The target was an acylphosphatase, or possibly one domain of it, from an unclassified member of the Elusimicrobiota. The binder was a nanobody of 123 residues.

Target sequence: MMRLKLRISGSVQGVGYRFFMQGLARRQDLTGWVRNCSNGDVETEAQGQKERLEDFILQLEKGHPWAQVSKIMREPLPEKILEKGFEIRF

Starting nanobody: QVQLQESGGGLVQAGGSLRLSCAASGQTSSITHVGWFRQAPGKEREFVALIELRGGYTYYADSVQGRFTISRDNAETTVYLQMNSLKPEDTAVYYCAAKARSTSDPNKRLTYWGQGTQVTVSS

Computed backbone of the complex, before any changes:
């Protein structure tokens, strides 16, 4: 069980990317949240099993047919106990 | 090759509903995703909705979430966009788009576009 902060750059807003991410996270049993940043990036904290987080990142990079991801930065974070669900923050 | 034909556009009063259809023909078994995009005069084309045909997962732009629904028929040749609670800012030409697998290059995806259908929402 691990937690990551991800910052996703590229042409990633306005293409339904946050809703794509929420659906993917739920299928991978990840908890956390996602939001749009004012600079055009998408930012997320995601928590779950390491292998599932690795697949999540791969799908964030390559899995959305109309998004163009140029970079994903990741940072380890302390785990949150009792977190449930994966929410879109507006 | 894949051909896409939109239909169902028209004039509707604010608060009303329309259902757009995207009929696909040709090599439709290679299609992996279908999306709707729209373009208002003088603006860039923007994403509206997406359906992943495998699994049936759907995704929406923020501006239409909760008002629009993308779906497909059981024959899998037609994709729909049900548009409810329409607003004047939804006025645009709506385009259907498809992503398809290339049979000659497994790393390549092909994009097909329809000709567009006009939606006009009057106040």
């Amino acid at each position: 069980m691990m937690r990551l902060k991800l910052r996703i750059s590229g042409s990633v807003q306005g293409v339904g990317y946050r809703f794509f991410m929420q659906g993917l996270a739920r299928r991978q049993d990840l908890t956390g949240w996602v939001r749009n940043c004012s600079n055009g990036d998408v930012e997320t904290e995601a928590q779950g099993q390491k292998e599932r987080l690795e697949d999540f990142i791969l799908q964030l990079e390559k899995g959305h047919p109309w998004a163009q991801v140029s970079k994903i930065m990741r940072e380890p974070l302390p785990e949150k106990i009792l977190e449930k669900g994966f929410e879109i923050r507006f | 090759q894949v051909q896409l034909q939109e239909s169902g556009g028209g004039l509707v009063q604010a608060g009303g509903s329309l259902r757009l259809s995207c009929a696909a023909s040709g090599q439709t078994s290679s299609i992996t995703h279908v999306g709707w995009f729209r373009q208002a005069p003088g603006k860039e084309r923007e994403f509206v909705a997406l359906i992943e045909l495998r699994g049936g997962y759907t995704y929406y732009a923020d501006s239409v979430q909760g008002r629009f629904t993308i779906s497909r028929d059981n024959a899998e040749t037609t994709v729909y966009l049900q548009m409810n609670s329409l607003k004047p800012e939804d006025t645009a030409v709506y385009y259907c788009a498809a992503k398809a697998r290339s049979t000659s290059d497994p790393n390549k995806r092909l994009t097909y576009w329809g000709q567009g259908t006009q939606v006009t929402v009057s106040s």

The site on the target combined helical residues (Phe19, Phe20, Arg27, Lys62, Gly63) with loop residues (Gly14 to Gly16, His64 to Trp66, Phe90). Numbering is sequential along each chain and follows no antibody scheme. All structures were modelled, and every effect on binding was predicted from them rather than measured.

At the start, binder His33, Phe37, Leu50 and Lys99 gathered around target Trp66. Binder Phe47 lay against target Val15 and Gly16, and binder Asp62 formed a salt bridge with target Arg18. Each mutant was built on the running best.

## Mutant 1

The histidine 33 to glycine variant, modelled with the target, was seemingly a weaker binder. In CDR1, His33 had rested against target Pro65 and Trp66, and with glycine the nanobody could not be placed reliably. Removing the ring probably cost support for that target loop. The starting design stayed.

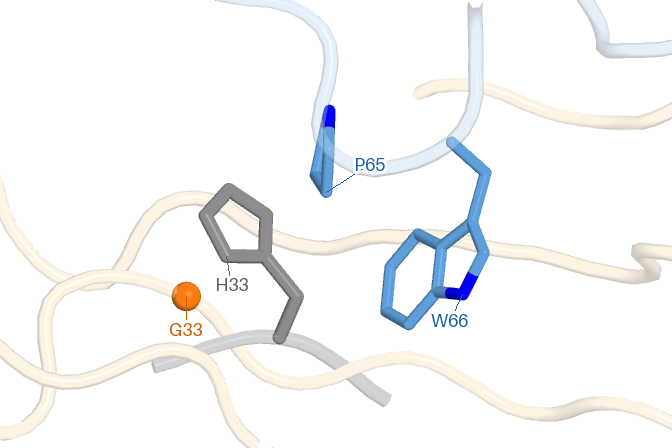
Histidine 33 to glycine, with the old side chain in gray, the new residue in orange, and target Pro65 and Trp66 in blue. Dashes in these pictures mark polar contacts in a single prediction; the text follows the consensus of the predictions, so the two can differ.

## Mutant 2

With glycine 35 changed to leucine, the nanobody was predicted to bind much less tightly. Gly35 of CDR1 had only grazed target Trp66, and the mutant had no convincing bound arrangement. The absence of a side chain here may have been what left room for the target's indole ring.

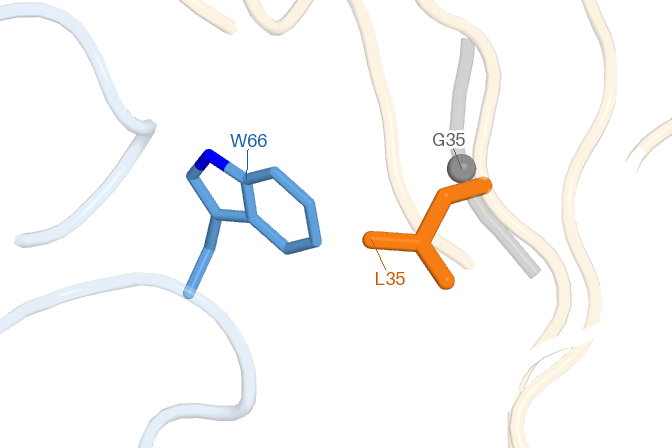
Glycine 35 to leucine beside target Trp66.

## Mutant 3

According to the prediction, the variant with leucine 50 to serine and tyrosine 57 to phenylalanine bound better than the running best. In CDR2, Leu50 had leaned on target His64, Pro65 and Trp66, whereas the smaller serine hydrogen-bonded to Trp66. Phe57 kept the contact with target Arg27 and also reached Phe20 and Gly23. Either the polar bond or the broader ring contact could have helped. Both edits were carried forward.

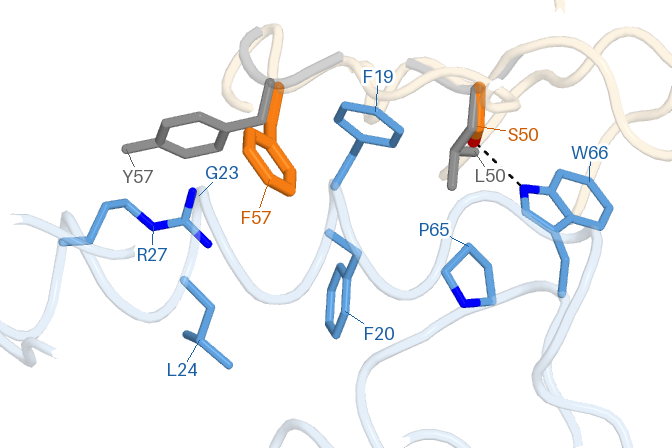
Leucine 50 to serine and tyrosine 57 to phenylalanine, with target Phe20, Gly23, Arg27 and Trp66.

## Mutant 4

Glycine 35 to isoleucine was paired with alanine 97 to methionine. Relative to the running best, predicted affinity was sharply lowered. Gly35 and CDR3's Ala97 had both bordered target Trp66, and enlarging them left no dependable model of the complex. Crowding of that ring seemed likely, though neither edit could be blamed alone.

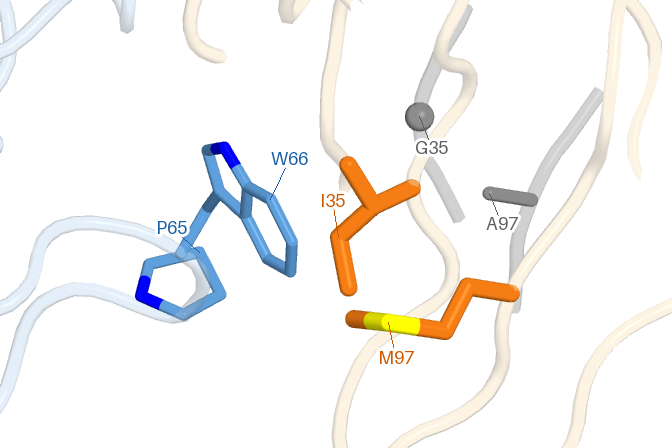
Glycine 35 to isoleucine and alanine 97 to methionine near target Pro65 and Trp66.

## Mutant 5

Compared with the running best, the binder carrying histidine 33 to glutamine showed a loss of computed affinity. His33 had touched target Pro65, while the mutant's placement was uncertain. As glycine had also fared worse, a flat ring against the proline may have mattered more than polarity.

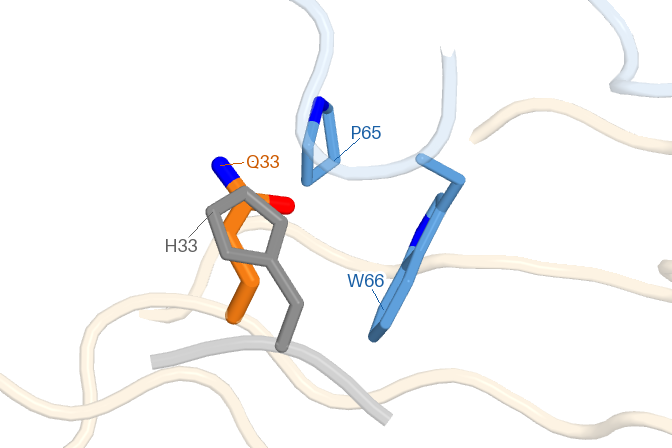
Histidine 33 to glutamine beside target Pro65 and Trp66.

## Mutant 6

Modelled in the complex, the tyrosine 59 to tryptophan variant was seemingly a stronger binder. Tyr59 of CDR2 had lain against target Phe19 and Phe20. Tryptophan kept those neighbours, extended to target Gly16, His64 and Pro65, and hydrogen-bonded to His64 and the backbone of Val15. The larger ring apparently bridged the helix and both adjoining loops. The edit was kept.

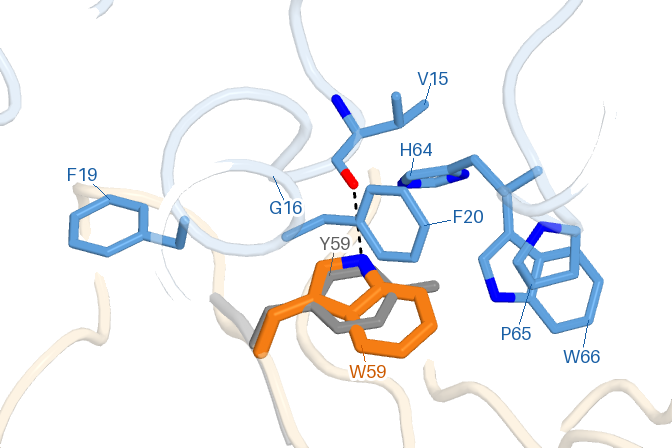
Tyrosine 59 to tryptophan among target Val15, Gly16, Phe19, Phe20, His64 and Pro65.

## Mutant 7

With phenylalanine 57 to tyrosine, lysine 99 to serine and threonine 111 to phenylalanine, the nanobody was expected to bind far less tightly. Tyr57 hydrogen-bonded to the backbone of target Gly23 but left Phe20 and Arg27. In CDR3, Ser99 retained lysine's contacts with target Pro65 and Trp66, and Phe111 pressed on Trp66, which threonine had only skimmed.

Elsewhere, binder Trp59 lost its hydrogen bonds and binder Phe47 parted from target Trp66. These losses may have outweighed new contacts made by binder Asp62 and Arg109, but could not be traced to one edit. The set was discarded.

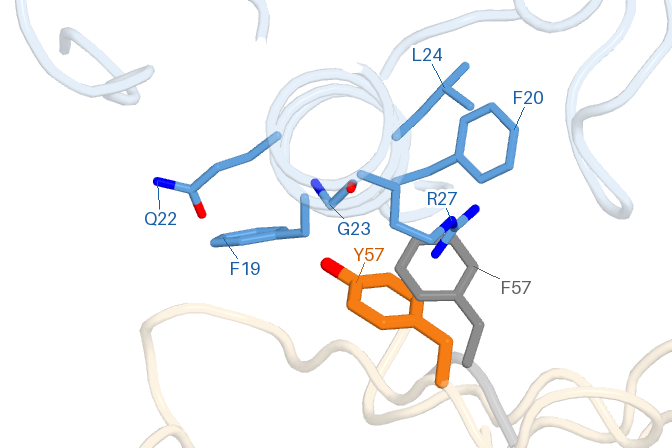
Phenylalanine 57 to tyrosine with target Phe20, Gly23 and Arg27.

## Mutant 8

Next came valine 34 to alanine with alanine 97 to glutamate. Computed affinity fell far below that of the running best. Binder Val34 had brushed target Trp66 and Ala97 had sat against it, but the mutant gave no credible complex. Burying a carboxylate beside the indole was a plausible cost, as was loosening the nanobody's core at position 34.

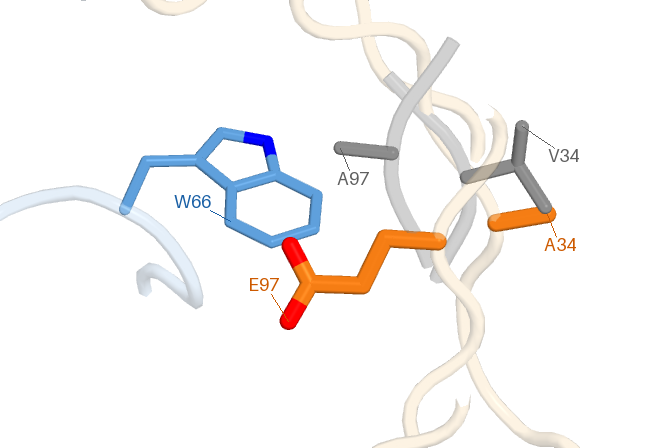
Valine 34 to alanine and alanine 97 to glutamate around target Trp66.

## Mutant 9

The binder carrying phenylalanine 57 to arginine showed a large predicted loss of affinity against the running best. Arg57 still met target Arg27 but gave up Phe20 and Gly23. Two positive side chains now lay close together, so repulsion probably compounded the lost packing.

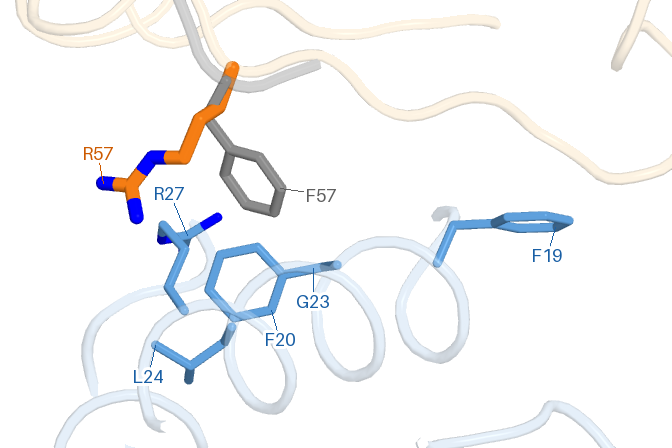
Phenylalanine 57 to arginine with target Phe20, Gly23 and Arg27.

## Mutant 10

The serine 50 to methionine variant, as modelled, was a much weaker binder. Methionine still touched target Trp66 but no longer hydrogen-bonded to it. Binder Phe47 also lost Trp66, and binder Trp59 lost its bond to target Val15, despite new contacts with target Phe19 and Leu24 elsewhere. The longer side chain seemed to disturb its neighbours' fit.

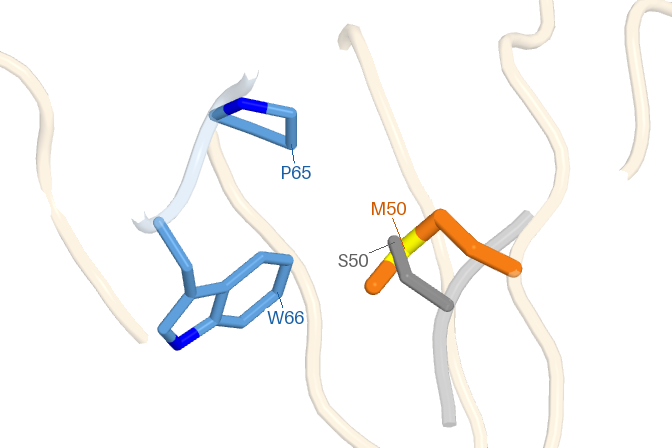
Serine 50 to methionine beside target Pro65 and Trp66.

## Mutant 11

With glycine 35 changed to tryptophan, the modelled nanobody appeared to bind far less tightly. Glycine's faint contact with target Trp66 gave way to a complex too uncertain to interpret. As with leucine, the added bulk presumably occupied space the target's ring needed.

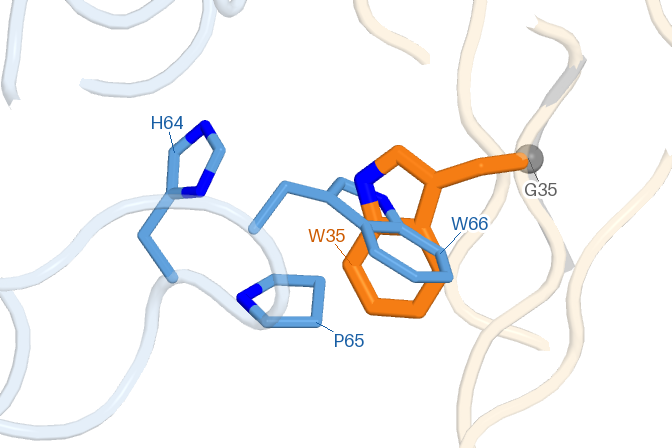
Glycine 35 to tryptophan, laid onto the earlier design's pose, with target His64, Pro65 and Trp66.

## Mutant 12

The variant combining serine 50 to glycine, tryptophan 59 to arginine and lysine 99 to aspartate was predicted to bind far worse than the running best. Ser50 had hydrogen-bonded to target Trp66, Trp59 to target Val15 and His64, and Lys99 to the backbone of target Pro65. No trustworthy arrangement emerged once all were replaced, so their separate costs stayed unknown.

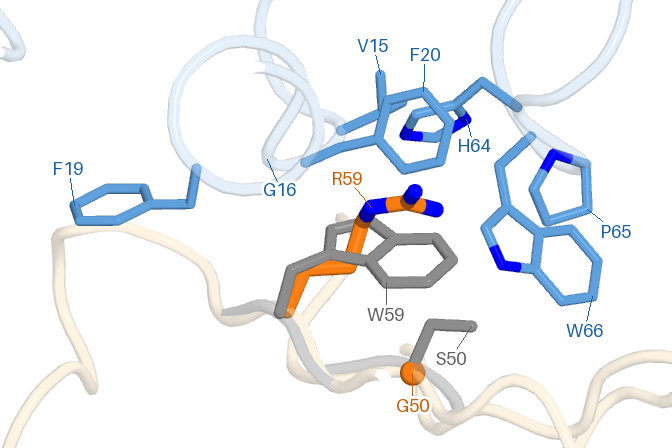
Serine 50 to glycine and tryptophan 59 to arginine, overlaid on the earlier pose, with target Val15, Phe19, His64 and Trp66.

## Mutant 13

Valine 34 to isoleucine accompanied phenylalanine 57 to glycine. Relative to the running best, expected affinity was greatly lowered. Ile34 skimmed target Trp66 just as valine had, while Gly57 lost the ring's hold on target Phe20, Gly23 and Arg27. The uncovered helix was the likelier cause, although the edits were not separated.

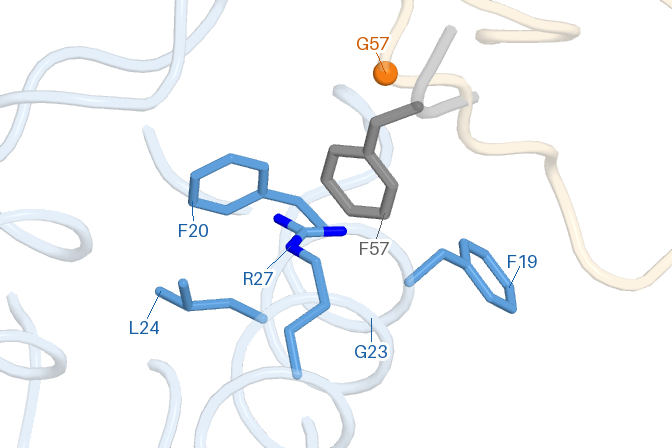
Phenylalanine 57 to glycine opposite target Phe20, Gly23 and Arg27.

## Mutant 14

In comparison to the running best, the binder carrying histidine 33 to tyrosine and serine 50 to aspartate showed a steep loss of predicted affinity. The original residues had met target Pro65 and Trp66, respectively, and the mutant could not be positioned with confidence. A larger ring, a buried charge or both may have been responsible.

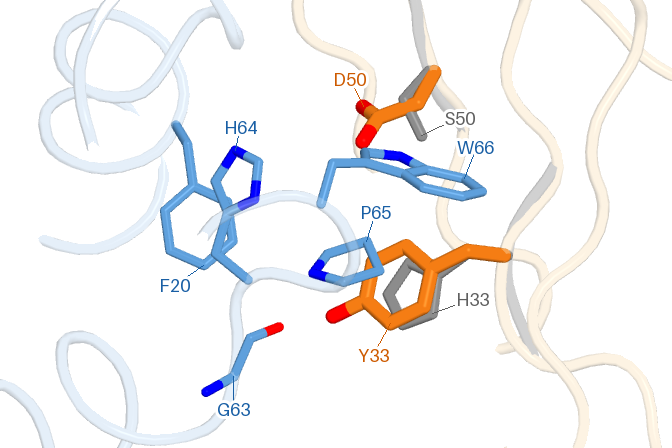
Histidine 33 to tyrosine and serine 50 to aspartate, superposed on the earlier pose, near target His64, Pro65 and Trp66.

## Mutant 15

The variant with phenylalanine 57 to tyrosine, alanine 97 to valine and arginine 109 to lysine was, in the model, seemingly a stronger binder. Tyr57 held target Arg27 but released Phe20 and Gly23. Val97 sat against target Trp66 as alanine had, and Lys109 just reached target Lys62, where arginine had made no lasting contact. Valine may have filled the space by the indole more snugly, but the contacts did not clearly explain the gain. All three edits were carried forward.

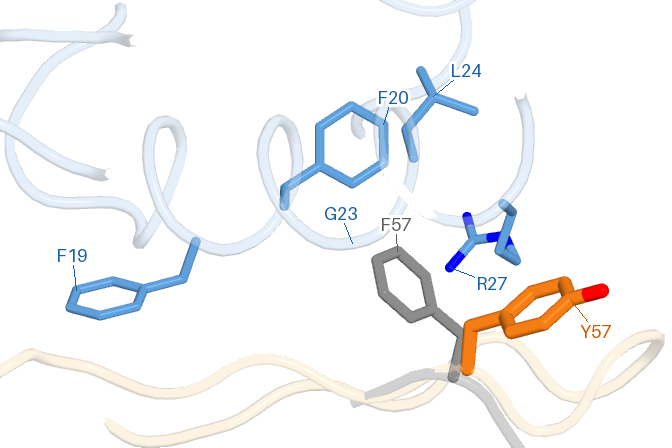
Phenylalanine 57 to tyrosine alongside target Phe20, Gly23 and Arg27.

## Mutant 16

With glycine 35 to phenylalanine and tyrosine 57 to methionine, the nanobody was computed to bind much less tightly. Gly35 had bordered target Trp66 and Tyr57 had rested on target Arg27, but no reliable complex remained. This matched every other enlargement of position 35, though methionine could have contributed.

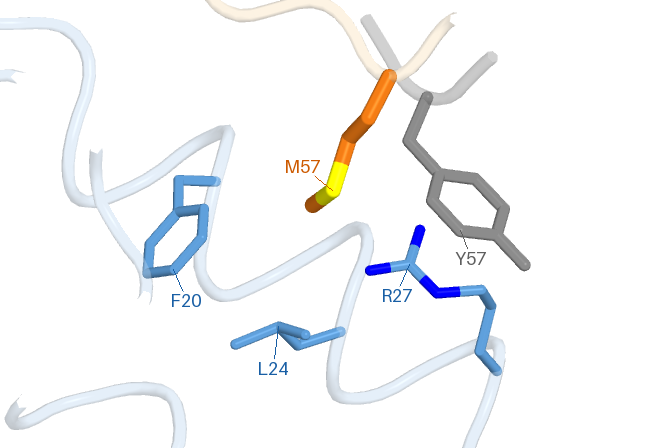
Tyrosine 57 to methionine with target Phe20, Leu24 and Arg27.

## Mutant 17

According to the prediction, the variant with leucine 53 to isoleucine, tyrosine 57 to tryptophan and valine 97 to alanine bound worse than the running best. Position 53 had no persistent target contact either way, and Ala97 still touched target Trp66. Trp57 spread beyond target Arg27 to Phe20, Gly23 and Leu24, so wider contact did not ensure a better design. Losing valine's bulk was a possible, unisolated cause.

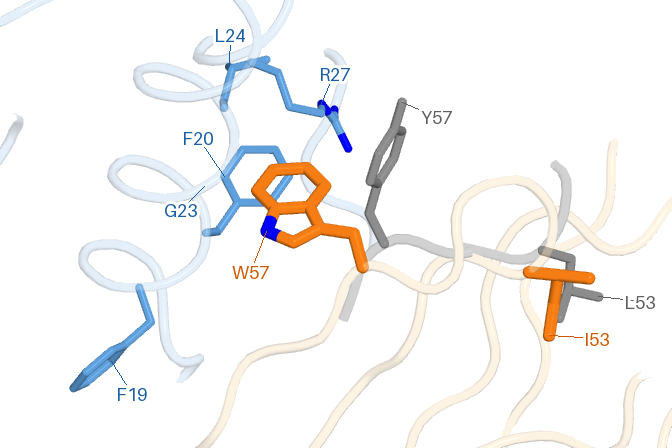
Leucine 53 to isoleucine and tyrosine 57 to tryptophan, with target Phe20, Gly23, Leu24 and Arg27.

## Mutant 18

The edit was leucine 110 to isoleucine. Predicted affinity was neither appreciably raised nor lowered. Neither side chain at this CDR3 position engaged the target consistently, which probably explained the indifference. Leucine stayed.

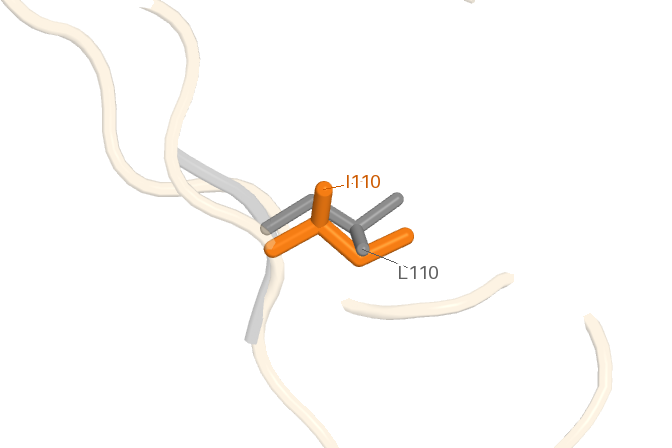
Leucine 110 to isoleucine, with no target residue near enough to draw.

## Mutant 19

Compared with the running best, the binder carrying aspartate 105 to asparagine showed essentially no change in computed affinity. This CDR3 residue had no stable target partner before or after, so its charge seemed to matter little. The edit was not kept.

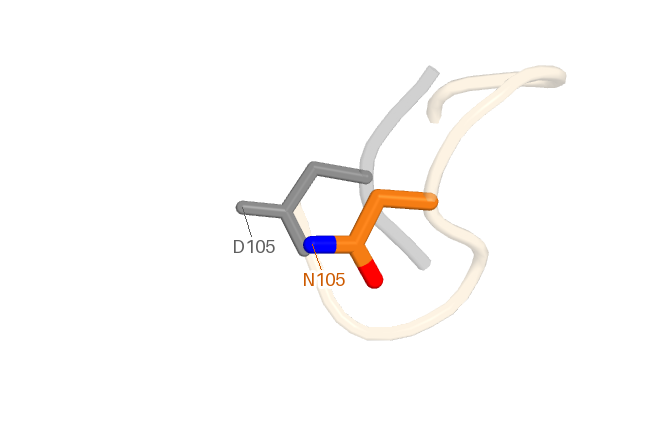
Aspartate 105 to asparagine, with no target residue within drawing range.

## The resulting design

Mutant 15 was the overall best: QVQLQESGGGLVQAGGSLRLSCAASGQTSSITHVGWFRQAPGKEREFVASIELRGGYTWYADSVQGRFTISRDNAETTVYLQMNSLKPEDTAVYYCVAKARSTSDPNKKLTYWGQGTQVTVSS

It differed from the start by leucine 50 to serine, tyrosine 59 to tryptophan, alanine 97 to valine and arginine 109 to lysine, with position 57 back at tyrosine. Its predicted binding was far better than the starting design's, and confidence in the modelled interface was moderate.

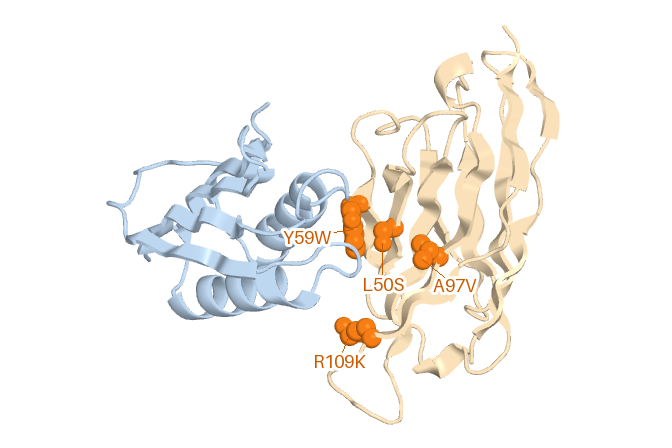
The whole final complex, with the target pale blue, the binder pale orange and side chains that differ from the start as orange spheres.

## What the target wanted

The predictions favored a fitted pocket for target Trp66, lined by binder Phe37, Phe47, Val97 and Lys99. It did best with a small hydrogen-bonding serine at 50, a compact nonpolar residue at 97 and glycine at 35. Beside it, binder His33 and Lys99 held target Pro65. Tryptophan at binder position 59, the only improvement isolated as a single edit, joined packing on target Phe19 and Phe20 with hydrogen bonds to Val15 and His64. Binder position 57 was best served by tyrosine or phenylalanine against target Arg27.

On the binder, the predictions disfavored bulk at 35, replacement of His33, methionine at 50 and arginine at 57. Judging only from combined edits, they also argued against acidic residues at 50 or 97, a long side chain at 97 and removal of the ring at 57.